# Mutating a nanobody against a glutamine amidotransferase

The target is a glutamine amidotransferase from the Terrabacteria group.

Target sequence: MPSNRDHLEALREADAIVREEVDKAGLTIWQYFAVVPDFRTTGVREGKHAYDWPCIIRCINTVDVMSAEVPELDWALLKRMTARVTAEVPDICRVCYDLAPKPVGTVEWE

Starting nanobody, numbered sequentially along the chain: QVQLVESGGGLVQAGGSLRLSCAASGSTDYAYQWGWYRQAPGKQRELVAAINRSGKIGYADSVKGRFTLSRDNAKNTVYLQMNSLKPEDTAVYYCNVEGLYDYWGQGTQVTVSS

Predicted starting complex, target first:
Amino acid sequence: MPSNRDHLEALREADAIVREEVDKAGLTIWQYFAVVPDFRTTGVREGKHAYDWPCIIRCINTVDVMSAEVPELDWALLKRMTARVTAEVPDICRVCYDLAPKPVGTVEWE
Amino acid sequence: QVQLVESGGGLVQAGGSLRLSCAASGSTDYAYQWGWYRQAPGKQRELVAAINRSGKIGYADSVKGRFTLSRDNAKNTVYLQMNSLKPEDTAVYYCNVEGLYDYWGQGTQVTVSS
């Protein structure tokens, strides 16, 4: 059973990848980060069936600070982040992109 | 765990100024937004000003040109300089940090008398 510390390490690593890839893409996005909820799900790591944590990519853009929308990211970028996260971050086997716009507290999934 | 300590609130006459401070203790490595909200009696809490990880700053229309948000990364502190205060600015002001969790200060009262 992973500890809270192991779970946070996976979150740190996934978040670093998302930050790097969005920065390299040169996109102007207000907030972008990874969330790793502490539950297991089916997925694939390195071409094999796995039962590990999901990673949720959250991107929020705004017209002004008071409104929020979810940007449409290129499939190539989404697929690249998915491939990197599942290959490079131990114990993450699935990547999702969250289409729900911001309500307060949406970084908490548990 | 992050704790937020607010200071600088008080009573001031219309047209006056106040400077609010919010010092964060603990790690904010995963924070992606720092800001100030306010809540007047009988109203919903509203965002006043925010700064993101890249240093971009946004303001509510009602305070643009009068309020200035700044961040001192070395002190892990954000400031809200409030100038040309109006009675409508009377509220409890809350510091907020969004990161792994939503962290909130206890709030500081700002009262602007006419």

All structures and binding outcomes here were predicted computationally, not measured.

## 1. R53H/L100V/Y101L

In CDR2, R53 formed a salt bridge with target D15 and hydrogen-bonded to the backbone of target Y32. In CDR3, L100 packed against target L8 and L11, while Y101 grazed target V107. The mutant was predicted to diminish binding. It could not be placed reliably, leaving the cause open.

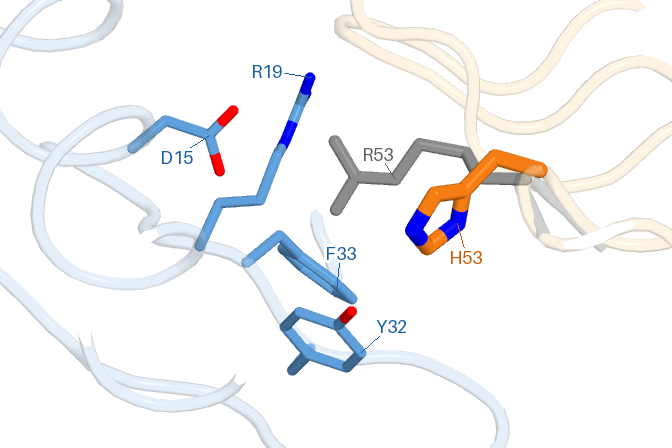
R53H overlaid on the baseline pose near target D15, R19 and Y32, with old side chain gray, new orange and target blue. The close-ups each come from a single predicted structure, whose polar contacts are dashed; the discussion ignores those that don't recur across predictions.

## 2. Y32H

CDR1 residue Y32 rested against target Q31 and F33. With histidine, the modelled interface improved, and this became the baseline. H32 retained the F33 contact and hydrogen-bonded to Q31, although binder R53 lost its salt bridge. A compact, polar ring probably suits this partly polar strand.

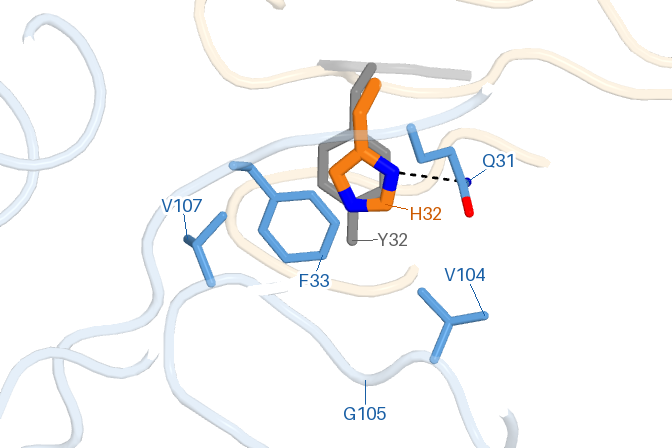
Y32H beside target Q31 and F33.

## 3. H32L/N52Q/R53F

H32 engaged target Q31 and F33, while N52 and R53 hydrogen-bonded to the backbone of target W30 and Y32, respectively. Replacing them together was predicted to be severely damaging. No dependable pose emerged, perhaps because several polar anchors changed at once.

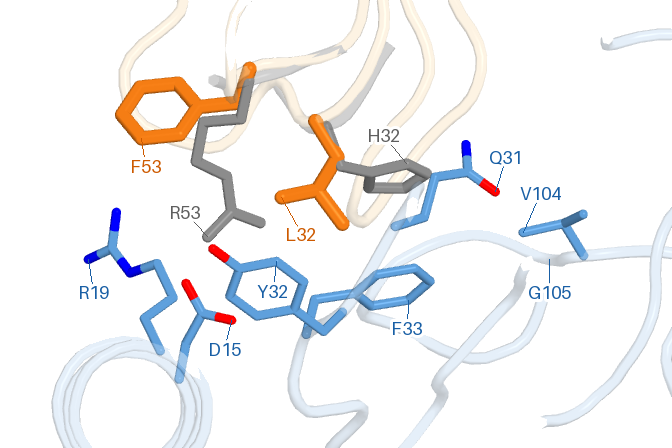
H32L and R53F overlaid on the baseline pose near target R19, Q31, Y32 and F33.

## 4. L100K

L100 now lay against target L8 and V107. Lysine was predicted to be tolerated, but was not kept. It hydrogen-bonded to target H7, and the R53 salt bridge returned, possibly offsetting the lost hydrophobic packing.

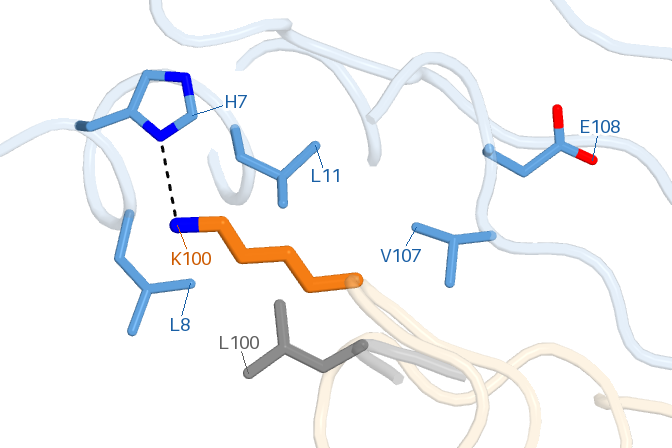
L100K near target H7, L8 and V107.

## 5. Y59Q/E98L/Y101F

Y59 in CDR2 brushed target D64 and V65, while E98 and Y101 in CDR3 hydrogen-bonded to target Q31 and E108, respectively. Predicted binding hardly changed, and the baseline stayed. Q59 and F101 made little contact, but L98 packed against target F33, T106 and V107, perhaps compensating for the missing hydrogen bonds.

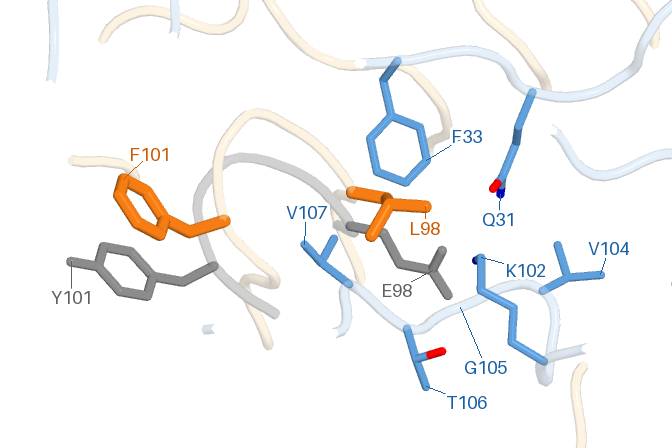
E98L and Y101F near target Q31, F33, T106 and V107.

## 6. A50P/G58L/L100Y

The small CDR2 residues A50 and G58 scarcely reached target W30 and V65; L100 contacted target L8 and V107. The mutant was predicted to stabilize the complex and became the baseline. P50 packed against target W30 and V65, L58 against W30, V63 and D64, and Y100 along the target helix at L8, L11, R12 and D15. The added bulk probably filled empty space, though no single mutation can be credited.

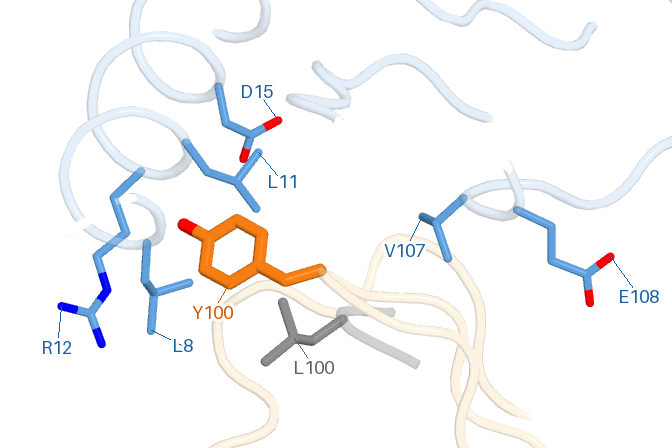
L100Y beside target L8, L11, R12 and D15.

## 7. Y30S/S54Q/K56R

The backbone of Y30 in CDR1 hydrogen-bonded to target R19. In CDR2, S54 had no lasting contact and K56 skimmed target T28 and W30. The combination was computed to be neutral and was set aside. S30 only grazed R19, Q54 hydrogen-bonded to target Y32, and R56 packed against W30. Binder H32 and E98 lost their hydrogen bonds to target Q31, possibly cancelling the gains.

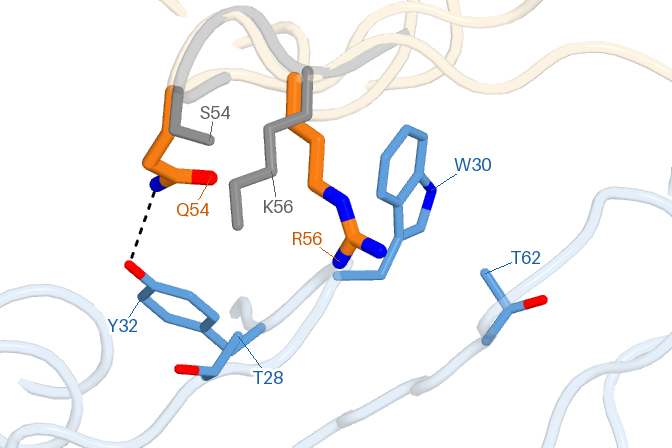
K56R and S54Q near target T28, W30 and Y32.

## 8. Y30S/K56R

Y30, bonded to target R19, and K56, at the edge of target W30, were replaced again, this time retaining S54. The pair was predicted to boost binding and became the baseline. S30 made no persistent contact, R56 lay against W30, and the hydrogen bonds to target Q31 survived. Arginine's flat guanidinium group suits an aromatic neighbour, a plausible explanation, although Y30S may also have contributed.

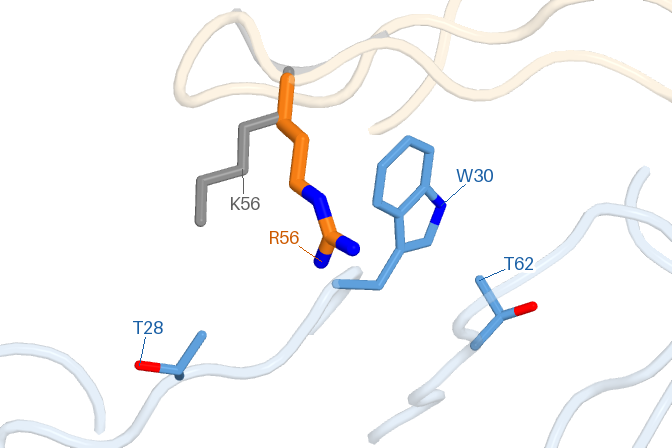
K56R near target T28 and W30.

## 9. Y101D

In this baseline, Y101 packed against target L8 and L11. Aspartate was computed to be unfavorable. It left the leucines and merely brushed target V107, while binder H32 lost its hydrogen bond to target Q31. A short, charged side chain is probably poor cover for this hydrophobic patch.

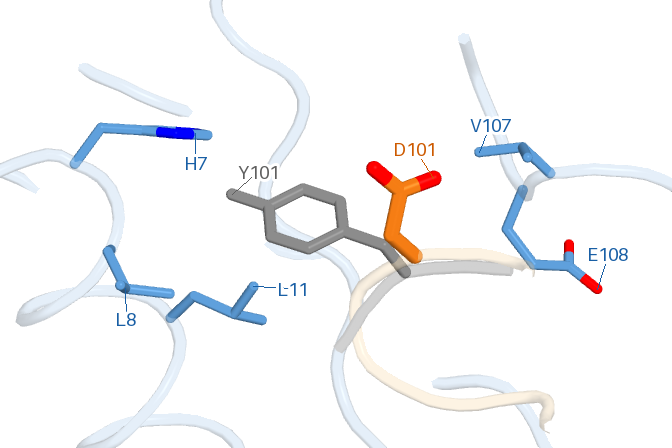
Y101D near target L8, L11 and V107.

## 10. N52L

N52 packed against target W30 and hydrogen-bonded to its backbone. With leucine, the modelled interface deteriorated sharply. L52 touched target W30 and Q31, but its side chain cannot hydrogen-bond, and binder H32 and Q33 also lost their bonds to those residues. As the sizes are similar, asparagine's amide probably anchors this polar network.

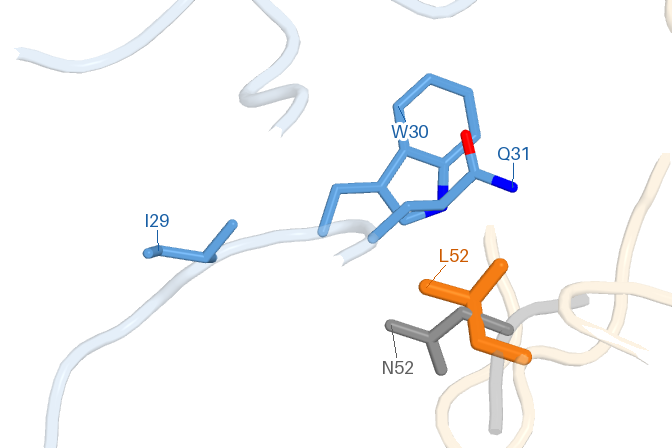
N52L beside target W30 and Q31.

## 11. Y59N/Y100R

Y59 lightly touched target V65, and Y100 covered the target helix from L8 to D15. The pair was predicted to destabilize the complex greatly. N59 remained peripheral, but the pose shifted, with R100 contacting target E108 and forming a salt bridge with E110. That ion pair apparently could not replace the helix packing.

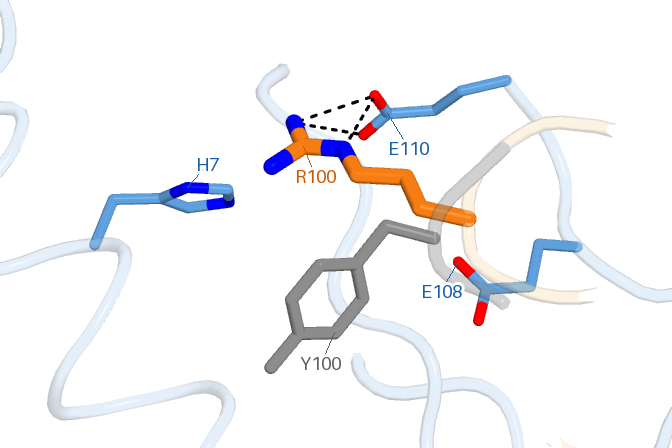
Y100R near target E108 and E110, with the old binder overlaid on the new pose.

## 12. N96S

N96, at the base of CDR3, had no stable contact with the target. Serine was predicted to diminish binding. It made no lasting contact either, and binder E98 lost its hydrogen bond to target Q31. That bond also vanished in neutral mutants, so the contacts do not fully explain this result.

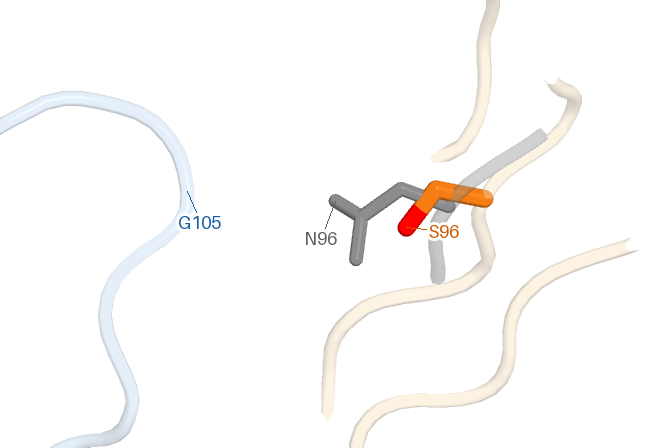
N96S near target G105.

## 13. I51G/G99S/Y100R

I51 in CDR2 grazed target W30, G99 in CDR3 grazed target V107, and Y100 lay along the target helix. The mutant was computed to be strongly unfavorable. The pose moved again, leaving R100 in faint contact with target E108, W109 and E110; G51 and S99 engaged little. Losing the tyrosine is a likely cause, although Y100R was never tested alone.

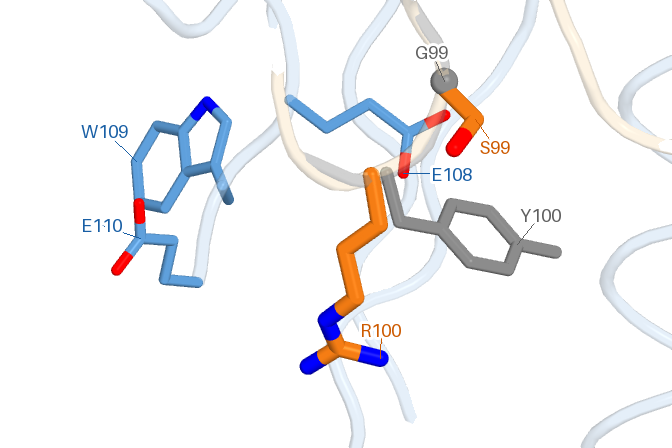
Y100R and G99S near target E108, W109 and E110, with the old binder overlaid on the new pose.

## 14. S54Q/I57T

In CDR2, S54 had no regular partner and I57 only skimmed target W30. These mutations were predicted to be tolerated without benefit, and were not kept. T57 stayed marginal, while Q54 again hydrogen-bonded to target Y32. That bond may gain little over bonding to water.

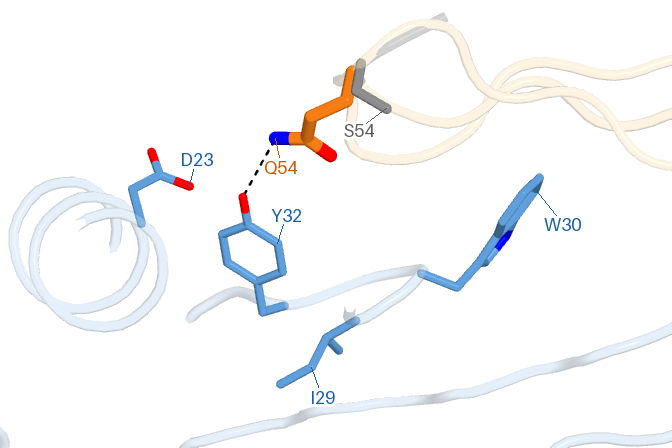
S54Q near target W30 and Y32.

## 15. H32D

H32 hydrogen-bonded to target Q31 and rested on F33. Aspartate was predicted to be damaging. D32 still packed against both, and added a salt bridge with target R19 and a hydrogen bond to the backbone of target Y32. However, the Q31 bond disappeared and binder Y100 lost contact with target R12. The cost of partly burying a charge may have outweighed the gains.

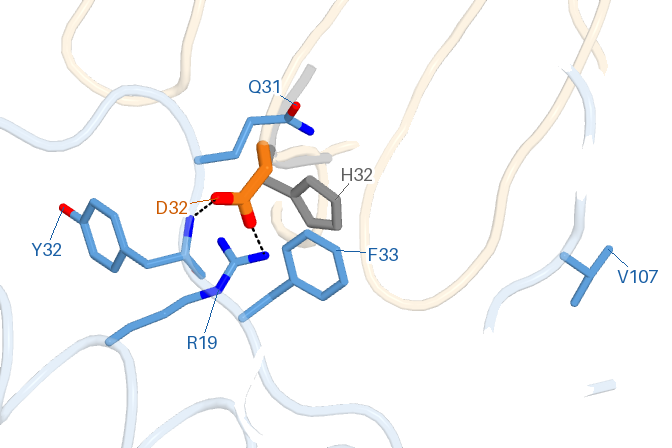
H32D near target R19, Q31, Y32 and F33.

## 16. H32Y/R56K/Y100L

These mutations restored starting residues where H32 engaged target Q31 and F33, R56 met target W30, and Y100 spanned the target helix. The modelled interface deteriorated greatly. Binder Y32 packed without hydrogen-bonding to Q31, K56 hardly reached W30, and L100 held only target L11. This supports the value of the replaced residues as a group.

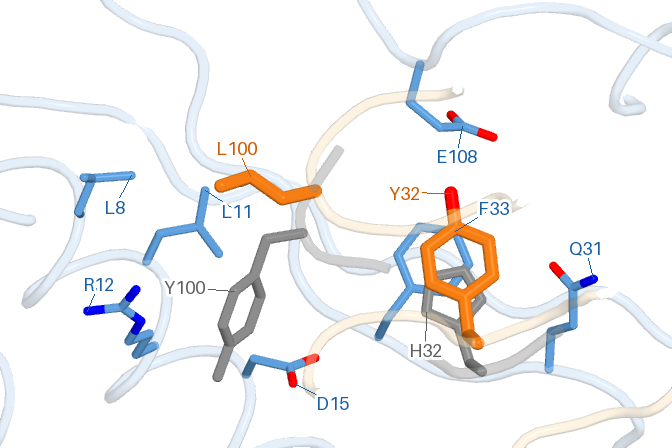
Y100L and H32Y near target L8, L11, R12, D15, Q31 and F33.

## 17. Y101L

Y101 covered target L8 and L11. Leucine was predicted to destabilize the complex. It kept no steady contact, and binder H32 again lost its hydrogen bond to target Q31. Since aspartate also fared poorly, the position probably needs the reach of an aromatic ring, beyond simple hydrophobicity.

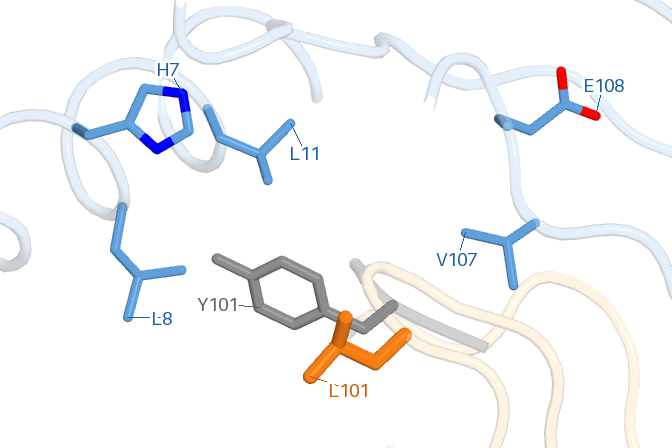
Y101L near target L8, L11 and V107.

## What the target wants from a binder

The best design was mutant 8, carrying Y30S/Y32H/A50P/K56R/G58L/L100Y. It was predicted to bind far better than the starting nanobody, with moderate confidence in the modelled interface.

Final sequence: QVQLVESGGGLVQAGGSLRLSCAASGSTDSAHQWGWYRQAPGKQRELVAPINRSGRILYADSVKGRFTLSRDNAKNTVYLQMNSLKPEDTAVYYCNVEGYYDYWGQGTQVTVSS

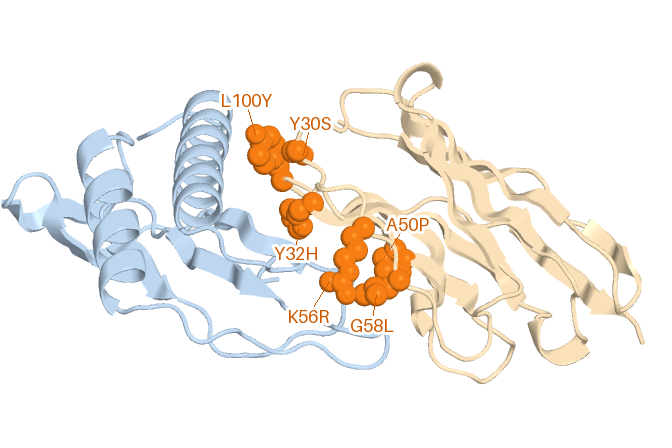
The final complex, with target pale blue, binder pale orange and mutated side chains as orange spheres.

At the target strand from W30 to F33, the predictions favor compact, uncharged hydrogen-bonding partners. Binder N52 and H32 have the clearest support from single mutations, with Q33 alongside them.

Around target W30 and the V63 to V65 loop, they favor close packing by binder P50, R56 and L58, though these were only tested in combinations. Framework L47 and Y37 add contacts with target V65 and V104, respectively. On the target helix bearing L8 and L11, they favor large aromatic side chains, supplied by binder Y100 and Y101.

The predictions argue against leucine at binder position 52, aspartate at 32, aspartate or leucine at 101, serine at 96, and probably arginine at 100. New salt bridges did not make up for disrupted helix packing or hydrogen bonds to the strand.